# Substitutions in a nanobody designed against carbonic anhydrase

The target was a carbonic anhydrase, an enzyme that interconverts carbon dioxide and bicarbonate. The site comprised a short stretch of helix and nearby loops.

Target sequence: MKDAKFAVAVNCMDGRVQVPVINFLKEKYGVDYVDMITEPGPDKILAENRSSSAADSIRKRVEISITKHFSKLIAVVAHYDCAGNPVDREIHIKHLHAAVETVKSWGFDADVIGLWVDDKWQVHEVIGIR

Starting nanobody sequence: DVQLVESGGGLVQAGGSLRLSCAASGFTSGYYPMYWGRQAPGKGREWVSGINSGGSSTAYASSVKGRFTISRDNAKNTLYLQMNNLKPEDTALYYCARIDIDLTTPSDRYWGQGTQVTVSS

Backbone model:
């Protein structure tokens, strides 16, 4: 029996960015499935509210993906026109960098990347695996 | 009956090695991801390491990565944990469990009495 490969994405709940992020991870990283964890504006939550109940809920759901699906890749997503974080691209990218550092601080056995979804709904990997 | 029986624990000096085994019966272990957990005296349970059903992917807690190796032999229905460079903080009751596909339901079917690992300084 061949094991499926999983990634996990911490994404906005915005419906416009679900399929683009899934397709990017499947195409670039060769995963079979993406566990999708959503919050409105998760880049802001993890950047500015890392001790909040929302941030803790995200961490617990990432832990499930890592320990039960063996995801080896965690993608943190920010996007254009985000109601949960209504700021311009420059601020989103700053939040995304901080959010990735928050996720790395959790110490999971997985790589962490940062994705930006632009105004044409195209996905860019702005923070890669080092 | 679904059973998981852990063995291989014991007393070992710091820096030493032990190999734990988990014998599964009553189900085909190769259909399930599995994991090792541990519980130190007076502490909560800690997830240690997991392995997918075919054995191609593994994951480790940061406290044991590089020192412990999880493996499985699906023909023998057995899960293993090779523990190297043991430290006193690794002292705990070690247990194995299978992972069911329902992510939201507690998936532990059984971890019997476990196997005690005691690391002396």
């Amino acid at each position: 029996m061949k094991d499926a490969k999983f990634a996990v994405a911490v994404n906005c709940m915005d419906g416009r960015v679900q399929v683009p992020v899934i397709n990017f991870l499947k195409e670039k990283y060769g995963v079979d499935y993406v566990d999708m964890i959503t919050e409105p504006g998760p880049d802001k939550i993890l950047a500015e509210n890392r001790s909040s109940s929302a941030a803790d809920s995200i961490r617990k759901r990432v832990e499930i993906s890592i320990t039960k699906h063996f995801s080896k890749l965690i993608a943190v997503v920010a996007h254009y026109d985000c109601a949960g974080n209504p700021v311009d691209r420059e601020i989103h990218i700053k939040h995304l960098h901080a959010a990735v550092e928050t996720v790395k601080s959790w110490g999971f056995d997985a790589d962490v990347i940062g994705l930006w979804v632009d105004d044409k709904w195209q996905v860019h990997e702005v923070i890669g695996i080092r | 009956d679904v059973q998981l029986v852990e063995s291989g624990g014991g007393l070992v000096q710091a820096g030493g090695s032990l190999r734990l085994s988990c014998a599964a019966s009553g189900f085909t272990s190769g259909y399930y991801p599995m994991y090792w957990g541990r519980q130190a005296p007076g502490k909560g349970r800690e997830w240690v390491s997991g392995i997918n059903s075919g054995g191609s992917s593994t994951a480790y807690a940061s406290s044991v990565k590089g020192r412990f190796t999880i493996s499985r032999d699906n023909a023998k229905n057995t899960l293993y944990l090779q523990m190297n460079n043991l430290k006193p903080e690794d002292t705990a009751l070690y247990y194995c469990a299978r992972i069911d596909i329902d992510l939201t339901t507690p998936s532990d079917r059984y971890w019997g009495q476990g196997t005690q690992v005691t690391v002396s300084s």

Residues were numbered sequentially along each chain, without an antibody numbering scheme. In the starting model, binder Pro33 and Asn52 lay against target Phe70, binder Trp47 against target Thr67, and binder Ile99 and Leu103 against target Lys68. The binder's second complementarity-determining region (CDR2) hydrogen-bonded to target Asp3, and its framework Lys65 paired with target Asp109.

All structures and binding outcomes were computational estimates, and none was measured. Each trial modified the best variant so far, called the working design, and was compared with it.

## Trial 1: Ala59 to Trp

Changing Ala59 to Trp in CDR2 lowered predicted affinity. The alanine had only grazed target Ile66, Phe70 and Asp109. The variant could not be placed reliably, possibly because the indole was too large for that space.

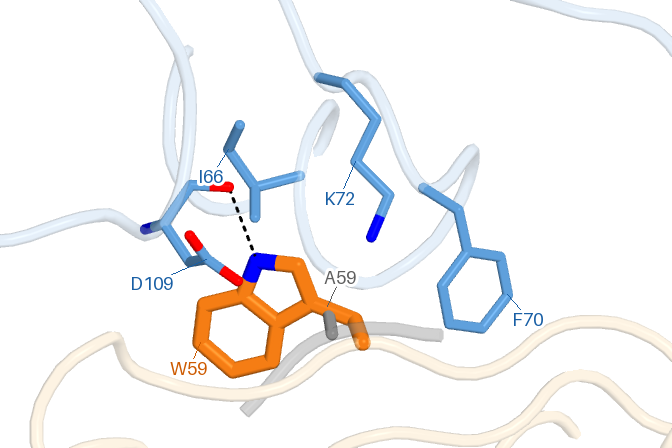
Ala59 to Trp near target Ile66, Phe70 and Asp109, with the old side chain gray, the new one orange and target residues blue. Here and below, any dashes link polar atoms that lie close in one sampled model; a bond that most other predictions lack is treated as absent in the text.

## Trial 2: Pro33 to Ser and Leu103 to Ser

Pro33 to Ser in CDR1 with Leu103 to Ser in CDR3 left predicted affinity about the same, and neither was kept. Ser33 still rested on target Phe70. Ser103 gave up the leucine's contacts with target Lys68 and His69, and binder Ser56 lost its hydrogen bond to target Asp3, suggesting that these interactions were dispensable.

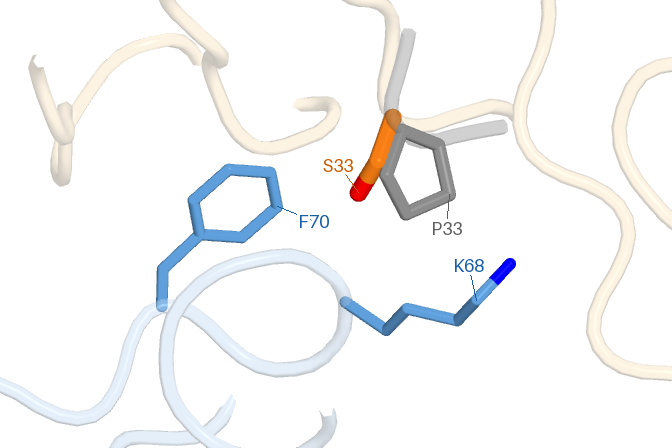
Pro33 to Ser beside target Lys68 and Phe70.

## Trial 3: Asn52 to Arg and Leu103 to Asp

Predicted affinity was lower with Asn52 to Arg and Leu103 to Asp. Asn52 had hydrogen-bonded to target Asp3 while touching Phe70, and Leu103 had contacted target Lys68 and His69. Arginine may have been too long to replace the asparagine, but no dependable complex emerged and the two effects were not separated.

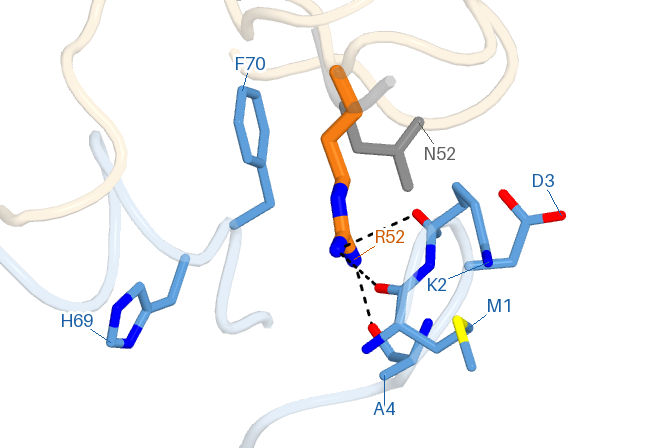
Asn52 to Arg near target Lys2, Asp3 and Phe70.

## Trial 4: Gly50 to Met and Asn52 to Val

The CDR2 pair Gly50 to Met and Asn52 to Val gave lower predicted affinity. Methionine added bulk where glycine had just reached target Phe70, and valine lacked the amide with which asparagine could bond to target Asp3. Either might have mattered, although the new contacts were uncertain.

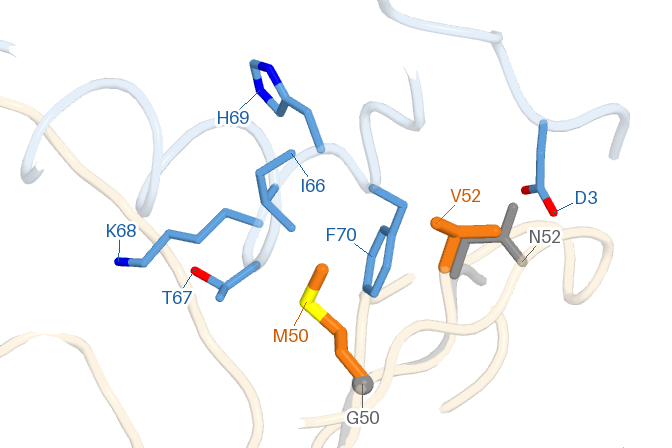
Gly50 to Met and Asn52 to Val, overlaid on the working design's pose near target Asp3, Thr67 and Phe70.

## Trial 5: Ile99 to Leu

Ile99 to Leu in CDR3 lowered predicted affinity. Isoleucine had packed against target Lys68, whereas the variant had no well-defined placement. Because the two residues are isomers, side-chain shape probably mattered.

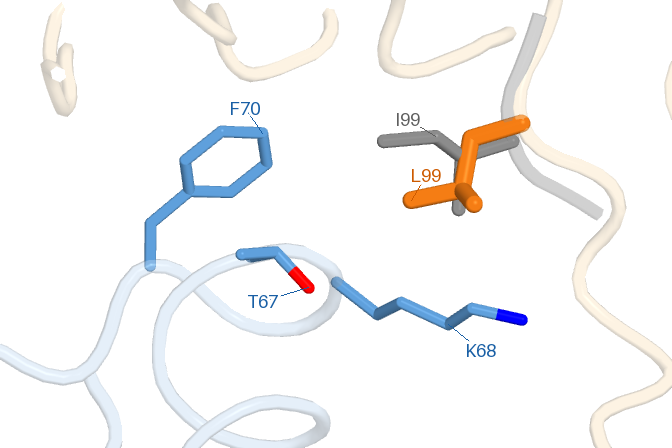
Ile99 to Leu beside target Thr67, Lys68 and Phe70.

## Trial 6: Gly54 to Leu and Ser57 to Phe

With Gly54 to Leu and Ser57 to Phe, predicted affinity fell. The Gly54 backbone had hydrogen-bonded to target Asp3, and Ser57 had lightly touched target Phe70. Larger side chains may have distorted this CDR2 turn, but the model was too uncertain to show it.

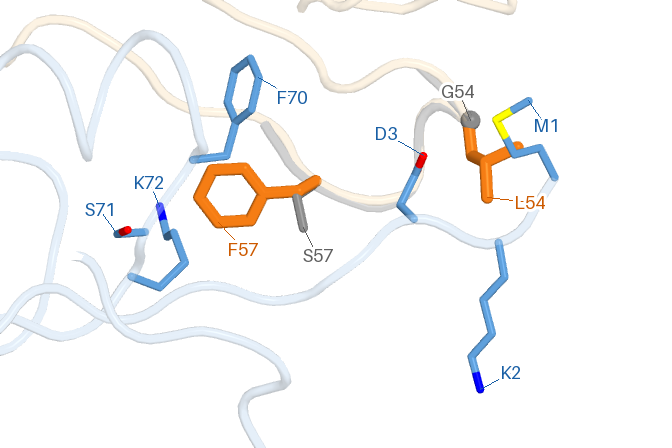
Gly54 to Leu and Ser57 to Phe, overlaid on the working design's pose near target Asp3, Phe70 and Lys72.

## Trial 7: Ile99 to Met

The Ile99 to Met variant had lower predicted affinity. No trustworthy arrangement replaced the isoleucine's packing against target Lys68. Together with the leucine result, this suggested that hydrophobicity alone was insufficient and that isoleucine's β-branched shape suited the position.

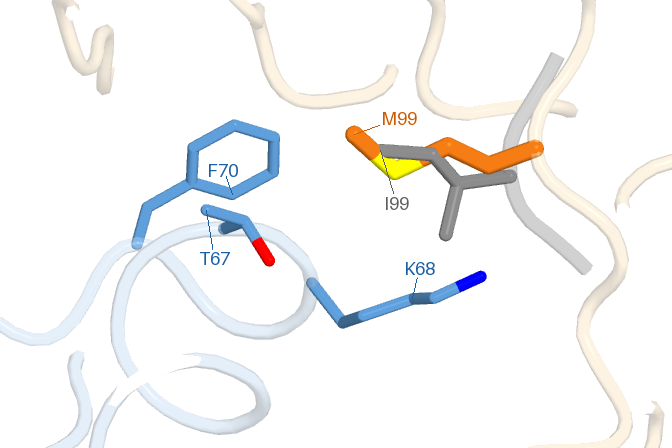
Ile99 to Met beside target Thr67, Lys68 and Phe70.

## Trial 8: Ser29 to Phe and Tyr32 to Asn

Combining Ser29 to Phe and Tyr32 to Asn in CDR1 lowered predicted affinity. Neither original residue had consistently touched the target, and the variant's position was unresolved, so contacts did not explain the loss.

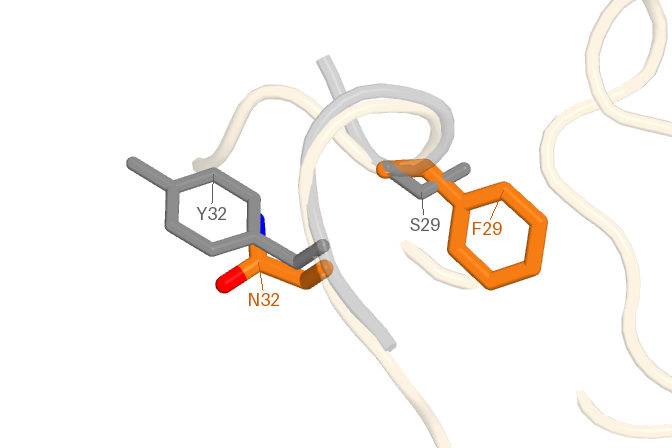
Ser29 to Phe and Tyr32 to Asn, with no target residue close enough to draw.

## Trial 9: Gly55 to Tyr

Predicted affinity dropped after Gly55 to Tyr. The glycine had made only glancing contact with target Asp3, and the tyrosine's contacts could not be assigned. Glycine permits unusual backbone angles, which the CDR2 turn may have required.

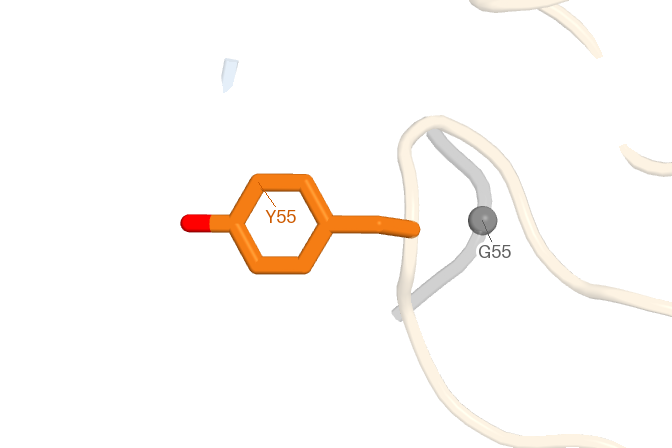
Gly55 to Tyr, with no target residue within drawing range.

## Trial 10: Ser29 to Phe

Ser29 to Phe alone gave higher predicted affinity and entered the working design. Neither side chain held a contact with the target, and binder Ser56 lost its hydrogen bond to target Asp3, leaving the gain unexplained by the interface. The result pointed to Tyr32 to Asn as the unfavorable substitution in trial 8.

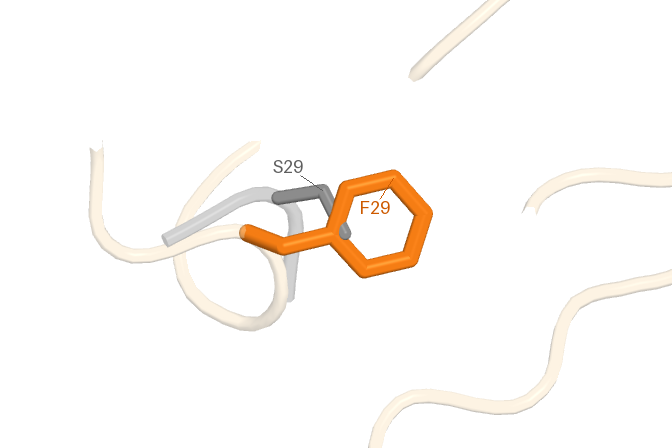
Ser29 to Phe, with no target residue near enough to show.

## Trial 11: Ala59 to Glu and Leu103 to Trp

Ala59 to Glu with Leu103 to Trp made predicted affinity much lower. Ala59 had skimmed target Ile66, Phe70, Lys72 and Asp109, while Leu103 had leaned on target Lys68. Repulsion between glutamate and target Asp109 was plausible, as was crowding by tryptophan, but no reliable structure distinguished them.

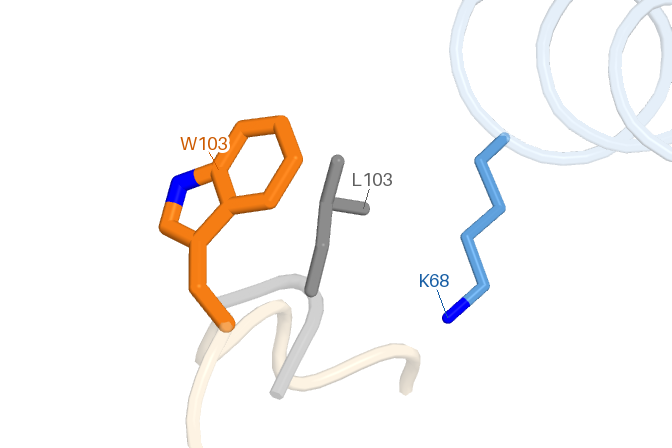
Leu103 to Trp, overlaid on the working design's pose beside target Lys68.

## Trial 12: Ser57 to Tyr

Predicted affinity was far lower for Ser57 to Tyr. Serine had sat at the edge of target Phe70, and the variant found no convincing fit. An aromatic ring may have been too bulky here, consistent with trial 6.

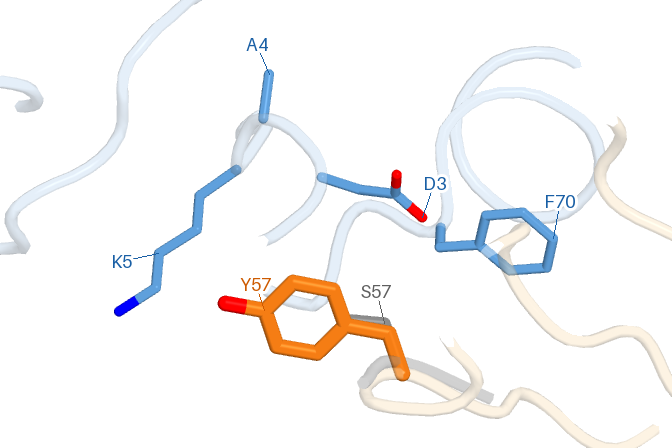
Ser57 to Tyr near target Asp3, Lys5 and Phe70.

## Trial 13: Ala59 to Val and Thr105 to Gly

Ala59 to Val with Thr105 to Gly produced much higher predicted affinity, and both were carried forward. Valine packed against target Ile66, Phe70 and Asp109, which alanine had scarcely reached. It apparently filled the space without the bulk of tryptophan or the charge of glutamate. In CDR3, Gly105 lost the threonine's faint contact with target Lys68 but may have freed the loop to adjust. Neither substitution was tested alone, so the gain belonged to the pair.

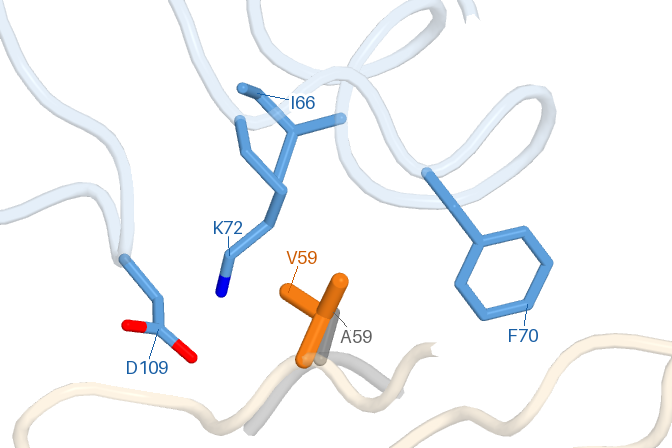
Ala59 to Val among target Ile66, Phe70, Lys72 and Asp109.

## Trial 14: Tyr31 to Asp and Leu103 to Asp

Predicted affinity rose with Tyr31 to Asp and Leu103 to Asp, and both joined the working design. In CDR1, Asp31 formed a salt bridge with target Lys2, whereas tyrosine had had no stable partner. Asp103 made no lasting contact, giving up the leucine's packing, by then against target Ile64 and His69. Binder Val59 also lost its packing against target Ile66.

The new charge pair may have outweighed these losses, although its effect was not isolated. Tolerance of Asp103 here, albeit in a different background, suggested that Arg52 had been the liability in trial 3.

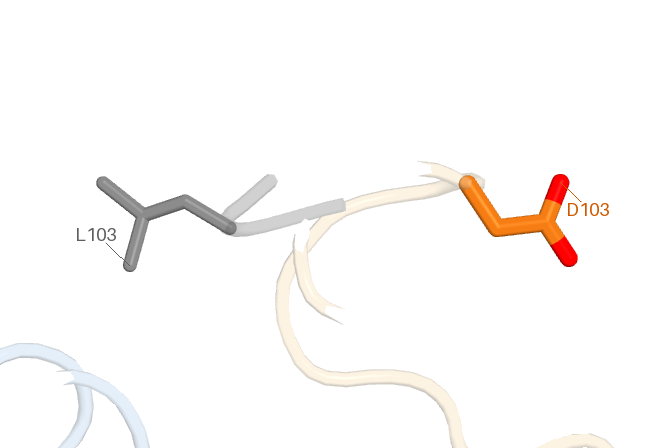
Leu103 to Asp, with the previous binder overlaid on the new pose and no target residue close enough to draw.

## Trial 15: Asn52 to Val and Val59 to Lys

Asn52 to Val together with Val59 to Lys sharply lowered predicted affinity. Asn52 had lain against target Asp3 and Phe70, and Val59 against target Phe70 and Asp109. The variant's binding mode was uncertain, giving no evidence that lysine paired with Asp109. Losing either the polar side chain at 52 or the compact one at 59 could have been responsible.

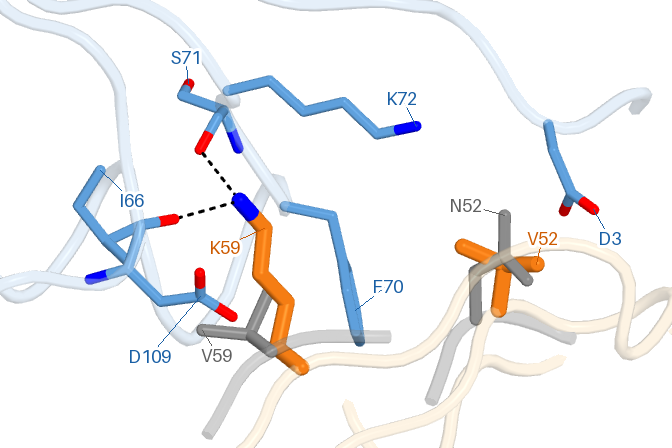
Asn52 to Val and Val59 to Lys near target Asp3, Phe70, Lys72 and Asp109.

## Trial 16: Pro33 to Ile and Ser107 to Tyr

Pro33 to Ile with Ser107 to Tyr gave far lower predicted affinity. Ile33 still contacted target Phe70, but Tyr107 in CDR3 lost the serine's backbone hydrogen bond with target Lys68. Target Asp3 also lost its packing with binder Asn52 and its hydrogen bonds with binder Ser53. New contacts from binder Tyr35 to target Thr67, and from binder Ser57 to target Phe70, apparently did not compensate.

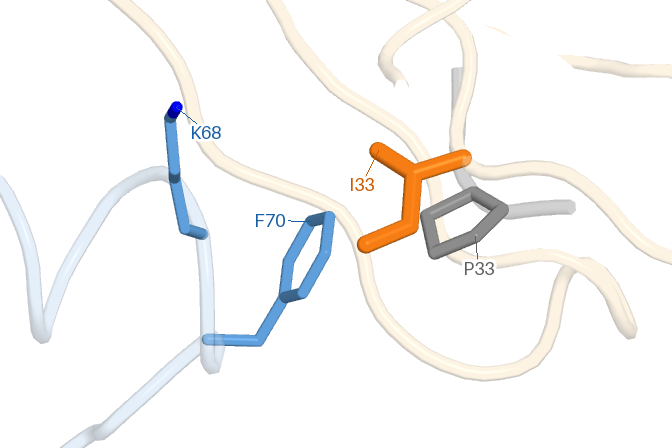
Pro33 to Ile beside target Lys68 and Phe70.

## The final design and the target's preferences

The best design came from trial 14 and had much higher predicted affinity than the start. It carried Ser29 to Phe, Tyr31 to Asp, Ala59 to Val, Leu103 to Asp and Thr105 to Gly.

Final nanobody sequence: DVQLVESGGGLVQAGGSLRLSCAASGFTFGDYPMYWGRQAPGKGREWVSGINSGGSSTVYASSVKGRFTISRDNAKNTLYLQMNNLKPEDTALYYCARIDIDDTGPSDRYWGQGTQVTVSS

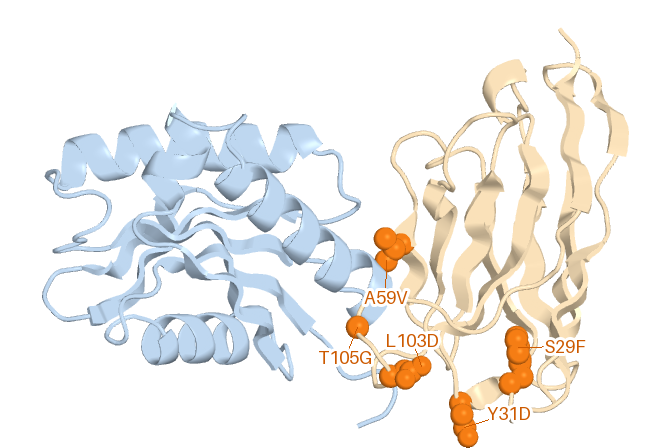
The final complex, with the target pale blue, the binder pale orange and side chains that differ from the start as orange spheres.

The predictions favored compact side chains around target Phe70, supplied by binder Pro33, Asn52, Val59 and Ile99. Positions 59 and 99 appeared to suit β-branched hydrophobic residues, and position 52 a small polar one. Binder Trp47 covered target Thr67, while Ser53 and Gly54 hydrogen-bonded to target Asp3. Backbone hydrogen bonds linked binder Thr58 to target Lys72, binder Tyr60 to target Asp109, and binder Gly105 and Ser107 to target Lys68.

The favored design also matched the site's charges, with binder Asp31 opposite target Lys2, binder Asp108 opposite target Lys68, and binder Lys65 opposite target Asp109. Binder Phe29 and Tyr32 were preferred despite lacking steady contacts, and position 103 did not need to be hydrophobic. The predictions argued against bulky residues at binder positions 54, 55 and 57, large or charged residues at 59, and replacement of Asn52 or Ile99, although the evidence for 52, 54 and charge at 59 came only from paired substitutions.